Q: The site on this archaeal Roadblock/LAMTOR2 domain-containing protein combines a hydrophobic surface between helix and sheet with an exposed strand edge. How can a binder cover the greasy side chains while also satisfying the polar backbone beside them?

The target is: MYFQGVDMLQRLLATFGRIDGVQAAAVVDVDMNEIATFLTPELKGLQISHGLSDSLRETGRAASQASLGELQQFWVESESGNLILAPLSGGFTLFVSSQGTSNIGRLRHEVQARTSVIEDLLR

The starting minibinder, 69 residues long, is: MKKSKKIRVKMDFDKGSINVNKKLSSKDIQELMKAAKDFAAELLEKFLGEEVTEEELKKIPVVLEGGKN

Predicted starting complex, target first:
């Protein structure tokens, strides 16, 4: 296994930190083990993996059952913060969180822009 | 603290627009809405420390987007 891909992934995730309001970006595997994580100093000890894989999988299953195709992004917007999850090929998931005042439309675009590169780095 | 008043859930799909011309089962849509709201509540609780009451959960708007090129 070649570790250079993980290092490049870490650098790519850090670029989310240049987007105003972003607090965390991470890629997790199918079992929600963290492959690479970027956190601002304000977000110590945030654990992304606990229990989320089943809920994301059930949401994707329900979308398929409703004939909506593949879930590309799941957003939760609130005044205290925004959370974005993007399922990736291979069972990986991109997670991004931001402050509630951030521009969610721009962040959605930036997540979409990086999805294929992240997937390539994970092969 | 208690800042869950403007919670919104959005989902983006690769083929949603292709399938919206078909009759969508209200049961299938209700299951998706339930799953999405439950997932959102879990995310809010775990990452933002926000408790979502059953009353708030029922009122969460869910927006479905599709037609990605």
């Amino acid at each position: 296994m070649y570790f250079q891909g993980v290092d490049m992934l870490q650098r790519l995730l850090a670029t989310f930190g240049r987007i105003d309001g972003v607090q965390a970006a991470a890629v997790v595997d199918v079992d929600m083990n963290e492959i690479a994580t970027f956190l601002t100093p304000e977000l110590k000890g945030l654990q992304i993996s606990h229990g989320l894989s089943d809920s994301l999988r059930e949401t994707g299953r329900a979308a398929s059952q409703a004939s909506l195709g593949e879930l590309q992004q799941f957003w939760v917007e609130s005044e205290s913060g925004n959370l974005i999850l993007a399922p990736l090929s291979g069972g990986f998931t991109l997670f991004v969180s931001s402050q509630g005042t951030s521009n969610i439309g721009r962040l959605r675009h930036e997540v979409q822009a990086r999805t294929s590169v992240i997937e390539d780095l994970l092969r | 603290m208690k800042k869950s008043k403007k919670i919104r859930v959005k989902m983006d799909f690769d083929k949603g627009s292709i399938n919206v011309n078909k009759k969508l089962s209200s049961k299938d849509i209700q299951e998706l809405m339930k799953a999405a709201k439950d997932f959102a509540a879990e995310l809010l609780e775990k990452f933002l420390g926000e408790e979502v009451t059953e009353e708030e959960l029922k009122k969460i708007p869910v927006v479905l987007e599709g037609g990605k090129n």

A: The starting design lays its first helix on the hydrophobic surface, where binder Phe39, Leu43 and Phe47 gather around target Leu52. Its first strand hydrogen-bonds along the target's edge, from Gln72 to Glu77. All structures and binding effects here are computed, not measured.

Q: What is the predicted binding consequence of the binder swap G66L?

A: Improvement. Gly66, in the binder's third strand, has no steady contact, whereas leucine rests against target Leu68, Gly69, Glu70 and Leu71. The pose also changes: the first strand gives up its backbone bonds to target Trp75 and Glu77, and the third strand lies along that edge. Leucine probably favours this arrangement by adding a hydrophobic anchor and stiffening the strand. This candidate becomes the best design so far.

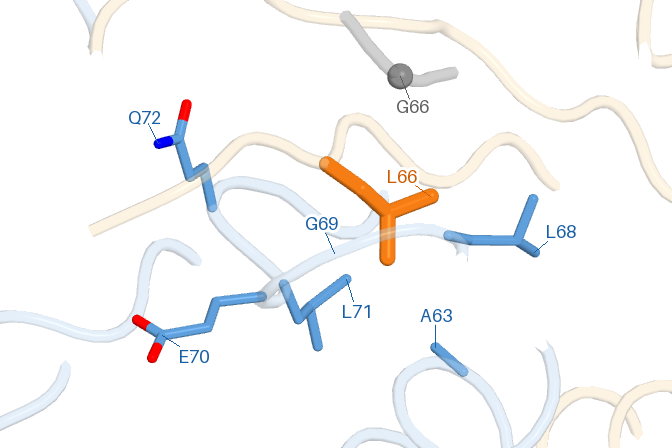
G66L near target Leu68 to Gln72, with the old binder laid onto the new pose, the old side chain gray, the new one orange and target residues blue. Only one of the repeated predictions is pictured each time, with dashes for its possible hydrogen bonds; only those that persist from model to model count as bonds in the text.

Q: Does adding R8K/V63E reduce the binder's predicted affinity?

A: Yes, it reduces it. Binder Val63 packs against target Trp75 and pairs with its backbone; glutamate does neither. Binder residue 8 leaves target Trp75 and Arg108 for Glu77 as the first-strand pairing returns. Losing valine, which suits strands well, is a plausible cause, though the swaps are not separated. Neither is kept.

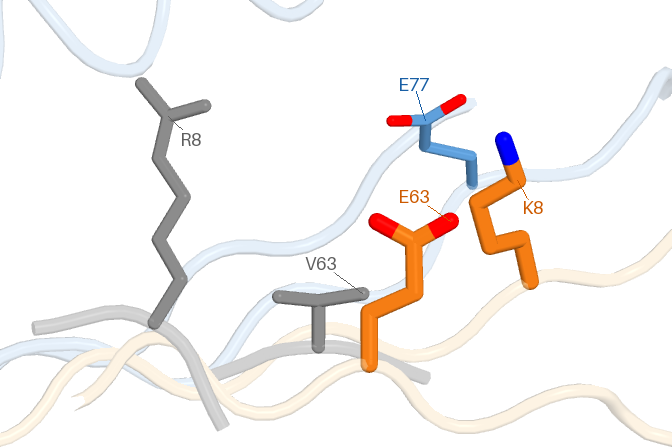
R8K/V63E with target Glu77, the old binder laid onto the new pose.

Q: Predict the consequence of F39L/E65P for target engagement.

A: Weaker engagement is expected, so the pair is dropped. In the binder's helix, Leu39 keeps most of phenylalanine's contacts but loses target Leu52. Binder Glu65 makes backbone hydrogen bonds with target Gln72 and Gln73, which vanish with proline as the pose shifts. Proline has no amide hydrogen to donate, which may explain the decline.

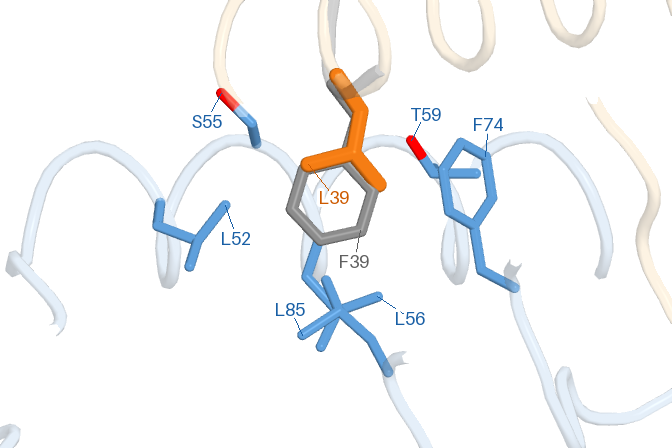
F39L among target Leu52, Ser55, Leu56, Phe74 and Leu85.

Q: Is complex formation favoured or disfavoured by L24V/L66A?

A: Disfavoured, according to the prediction. In a binder loop, Leu24 only grazes target Ala66 and Leu68, while valine settles against that alanine. Binder Ala66, however, loses leucine's hold on target Leu68 through Leu71, and the first strand again pairs with target Glu77. A methyl group is probably too short for an anchor, although L24V may contribute. Both leucines stay.

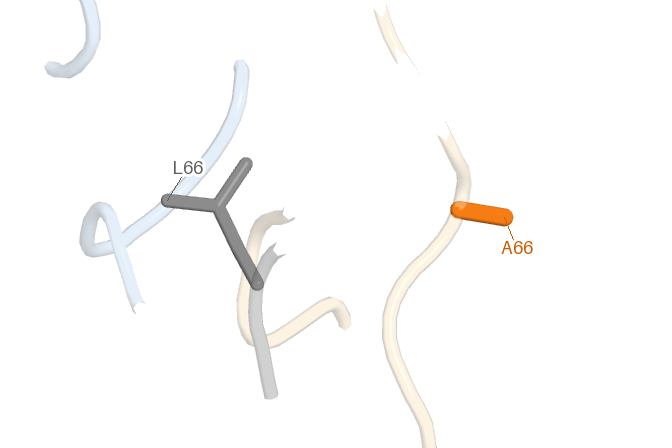
L66A with the old binder laid onto the new pose and no target residue near enough to draw.

Q: Assume D14P is introduced. Is binding predicted to drop?

A: Yes, it is predicted to drop. In the best design so far, loop residue Asp14 has no stable partner on the target. Proline touches target Gln72, but the binder returns to first-strand pairing. Restricting the loop's backbone may alter which strand is presented to the target. Asp14 is retained.

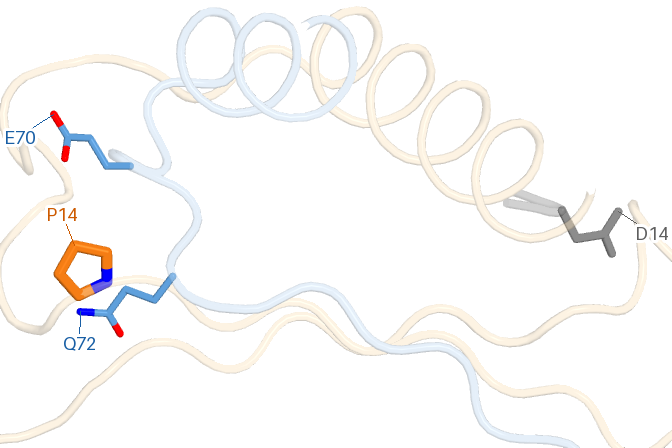
D14P beside target Glu70 and Gln72, the old binder superimposed on the new pose.

Q: Does binding rise after L43M?

A: No, predicted binding falls. Leu43, on the binder's helix, sits among target Leu52, Phe74, Leu83, Leu85 and Phe95. Methionine keeps most of these but trades Leu52 for Val76. Both side chains are hydrophobic, so branched leucine may simply fit better than a more flexible chain. It stays in place.

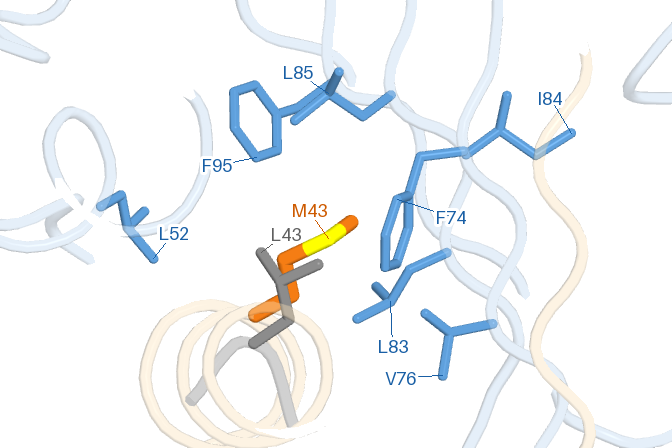
L43M among target Leu52, Phe74, Val76, Leu83, Leu85 and Phe95.

Q: Give a verdict on the computed effect of G67P on binding.

A: Decline. Gly67, in the binder's third strand, shares a backbone hydrogen bond with target Glu70. Proline loses that contact, and the first strand reclaims the edge. Its ring probably cannot supply the backbone geometry and bonding needed here, so glycine remains.

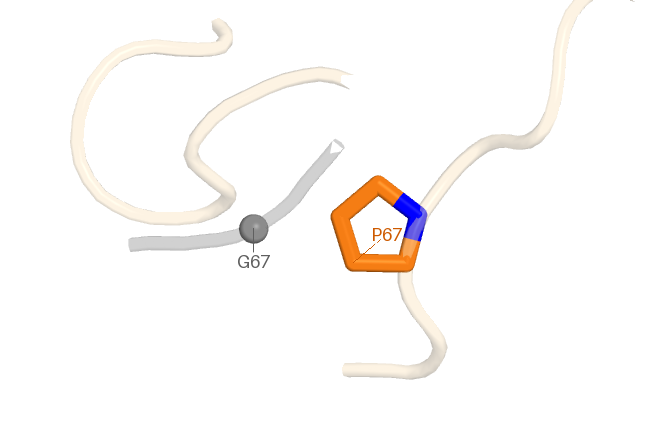
G67P with the old binder overlaid on the new pose and no target residue close enough to show.

Q: Does E31W/L32Y reduce affinity for the target?

A: Yes, modelled affinity falls sharply. On the binder's helix, Glu31 forms a salt bridge with target Arg61, whereas tryptophan finds no lasting contact. Binder Leu32 lies against target Ala62 and Ala63; tyrosine keeps only Ala62, and the pose shifts. The lost charge pair, extra bulk between closely packed helices, or both could be responsible. The candidate is set aside.

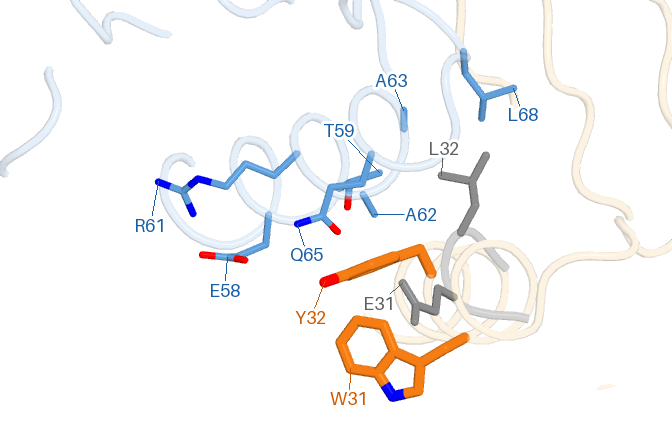
E31W/L32Y facing target Arg61, Ala62, Ala63 and Gln65.

Q: What is the prediction for target engagement with L48Y?

A: Probably no change in engagement. Binder Leu48, late in the helix, touches target Gly81, and tyrosine also reaches Ser80 and Leu83. Meanwhile binder Val9 loses target Leu68. The broader contact brings no clear predicted benefit, so the swap is not carried forward.

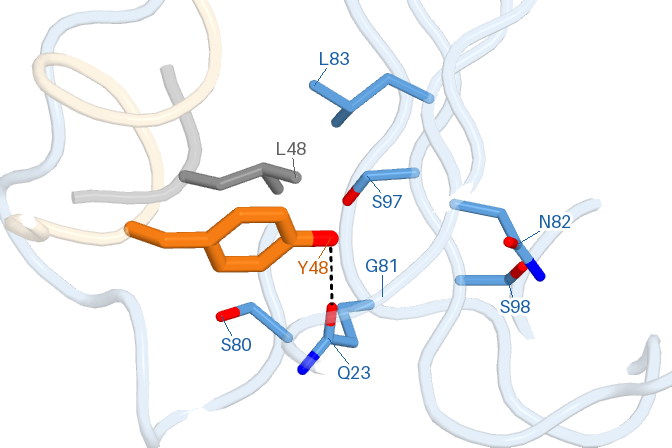
L48Y beside target Ser80, Gly81 and Leu83.

Q: Is complex formation favoured or disfavoured by F39L alone?

A: Neither; predicted formation is about the same. Binder Leu39 loses target Leu52 but still meets Ser55, Leu56, Phe74 and Leu85, so an aromatic ring seems dispensable. This also points to E65P as the likelier cause of the earlier decline with F39L/E65P. The best design so far keeps Phe39.

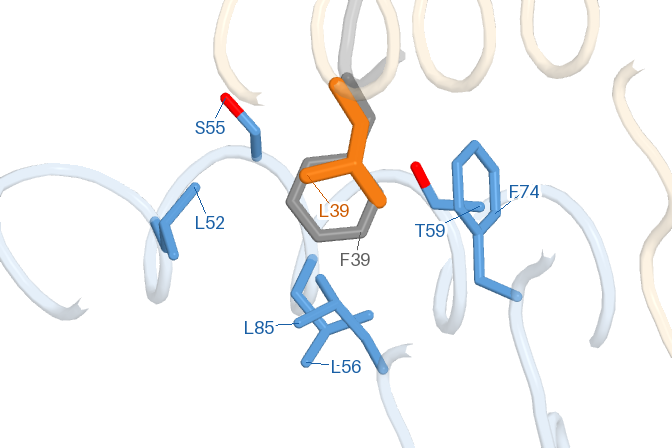
F39L with target Leu52, Ser55, Leu56, Thr59, Phe74 and Leu85.

Q: Suppose K46D/F47V is introduced. Is binding predicted to drop?

A: No, it is predicted to rise. Binder Lys46 only brushes target Gln47 and Ser49, whereas aspartate hydrogen-bonds to Ser49. Binder Val47 gives up phenylalanine's contact with target Leu46, keeps Ile48, Leu83 and Phe95, and gains a backbone hydrogen bond with target Gln47. Shorter side chains may let this end of the helix nestle against the target's loop, though neither swap can be credited alone. Both join G66L in the best design so far.

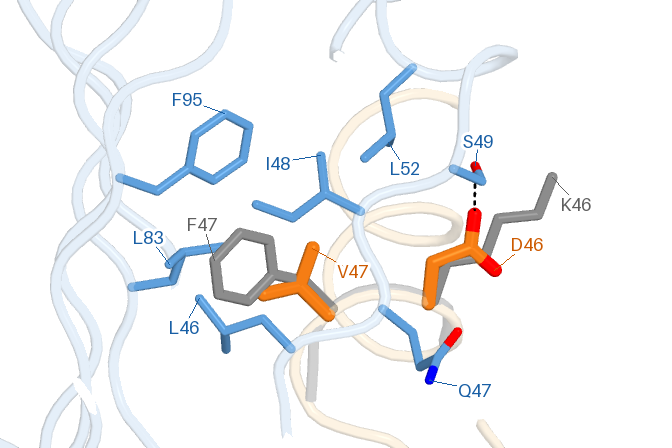
K46D/F47V against target Leu46 to Ser49, Leu83 and Phe95.

Q: Determine whether binding rises when D14P/E42Q is added to that design.

A: No, it falls in the prediction. Binder Glu42 hydrogen-bonds to target Ser55; glutamine preserves this, bonds to the backbone of target Gly51 and touches Leu52. Binder Pro14, unlike aspartate, meets target Gln72, and first-strand pairing returns. The resemblance to D14P alone makes proline the likelier cause. Neither swap is kept.

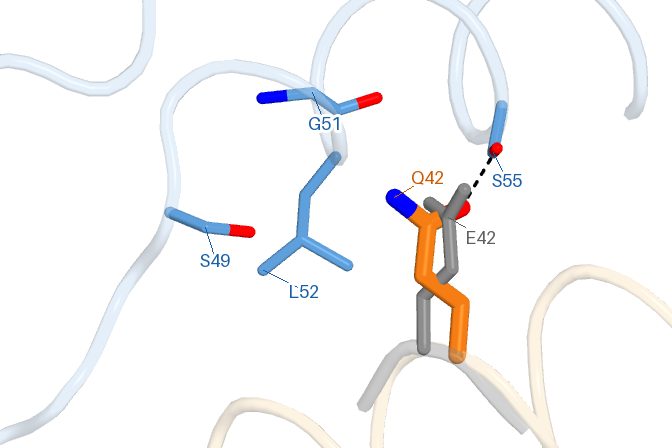
E42Q near target Ser49, Gly51, Leu52 and Ser55.

Q: What is the predicted binding consequence of R8K/F39L?

A: None. Binder Lys8, like arginine, rests on target Trp75 and holds a positive charge near target Arg108, so any repulsion presumably persists. Binder Leu39 exchanges target Leu52 for Thr59. Both swaps preserve the general chemistry of their positions, and the best design so far is unchanged.

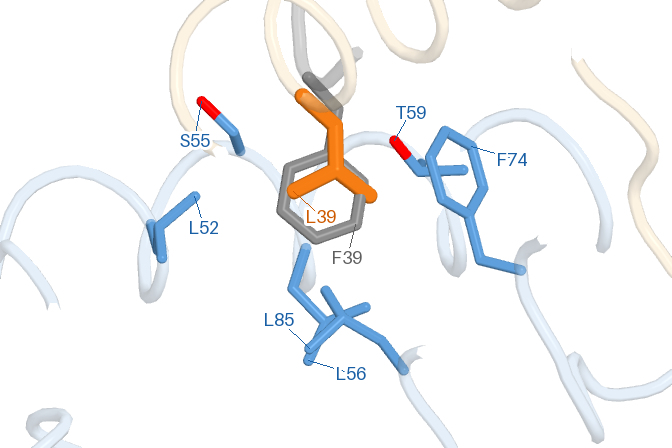
F39L surrounded by target Leu52, Leu56, Thr59, Phe74 and Leu85.

Q: Does F39L/E42Q reduce the binder's affinity?

A: No, computed affinity stays about level. Binder Leu39 loses target Leu52 and Leu85 while gaining Thr59. Binder Gln42 moves its hydrogen bond from target Ser55 to Ser49 and lies against Gly51 and Leu52. The gains and losses may offset each other, and the charge at binder position 42 appears inessential. The pair is not adopted.

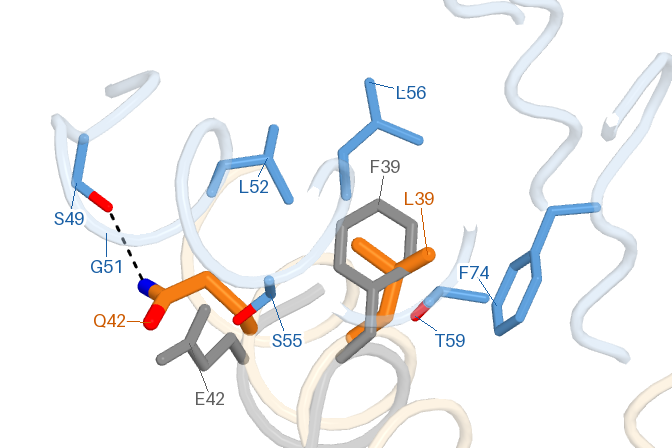
F39L/E42Q with target Ser49, Gly51, Leu52, Ser55, Thr59 and Phe74.

Q: Predict what F13V/E42Q does to target engagement.

A: Much weaker engagement is predicted. Binder loop residue Phe13 has no persistent target contact, but valine meets target Leu68 and Leu71 as first-strand pairing returns. That is the patch binder Leu66 otherwise occupies. Binder Gln42 keeps target Ser55 and adds Gly51 and Leu52. Since E42Q is tolerated alongside F39L, suspicion falls on F13V, although the contacts do not explain the size of the loss. Both are left out.

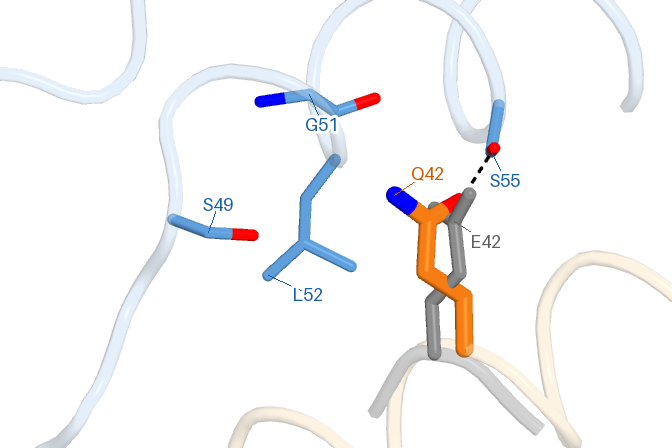
E42Q beside target Gly51, Leu52 and Ser55.

Q: Is complex formation favoured or disfavoured by F39W/V47I?

A: Strongly disfavoured in the prediction. Before the swaps, binder Phe39 sits among target Leu52, Leu56, Phe74 and Leu85, and binder Val47 meets target Ile48, Leu83 and Phe95. Afterwards the binder cannot be placed reliably, so there are no new contacts to interpret. Both side chains grow, making crowding possible but unproven. The candidate is not kept.

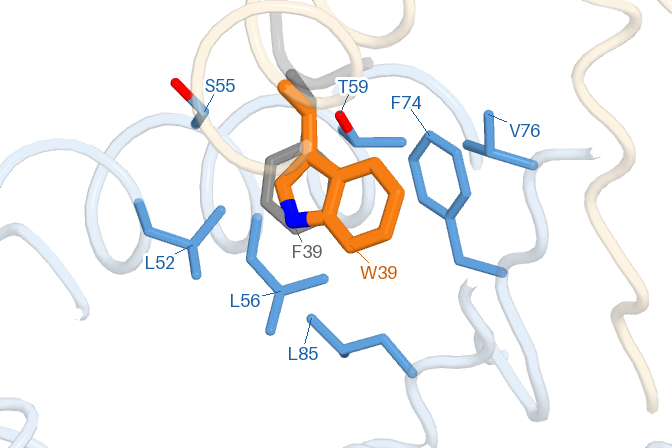
F39W with target Leu52, Leu56, Phe74, Val76 and Leu85.

Q: Which design is best overall?

A: The one carrying G66L/K46D/F47V. It is predicted to bind far better than the start, and its interface is modelled with confidence.

Its sequence is: MKKSKKIRVKMDFDKGSINVNKKLSSKDIQELMKAAKDFAAELLEDVLGEEVTEEELKKIPVVLELGKN

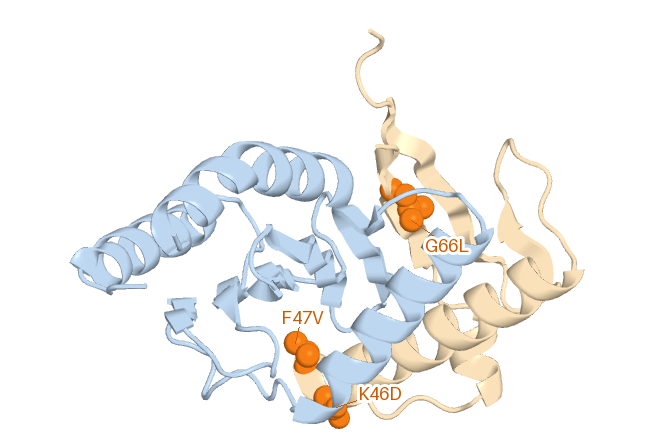
The whole final complex, with the target pale blue, the binder pale orange and the side chains changed by G66L/K46D/F47V as orange spheres.

Q: What does this target want from a binder?

A: The predictions favour a strand paired along the target's edge from Glu70 to Glu77, supplied here by binder residues 61 to 67. Within that stretch, they favour Val63 against target Trp75, backbones free to hydrogen-bond at 65 and 67, and leucine at 66 to reach target Leu68 and Leu71.

On the binder's helix, they favour well-fitted hydrophobic side chains: Leu32, phenylalanine or leucine at 39, and leucine over methionine at 43. Asp46 and Val47 together suit the target's loop around Ser49, while binder positions 42 and 48 allow some variation.

They argue against proline at binder positions 14 and 67, and probably 65. From paired swaps, and so less certainly, they also discourage a charge at 63, smaller residues at 13 or 66, large aromatics at 31 and 32, and enlarging 39 and 47 together. Even a swap that adds a local contact tends to weaken predicted binding when it hands the target's edge back to the first strand.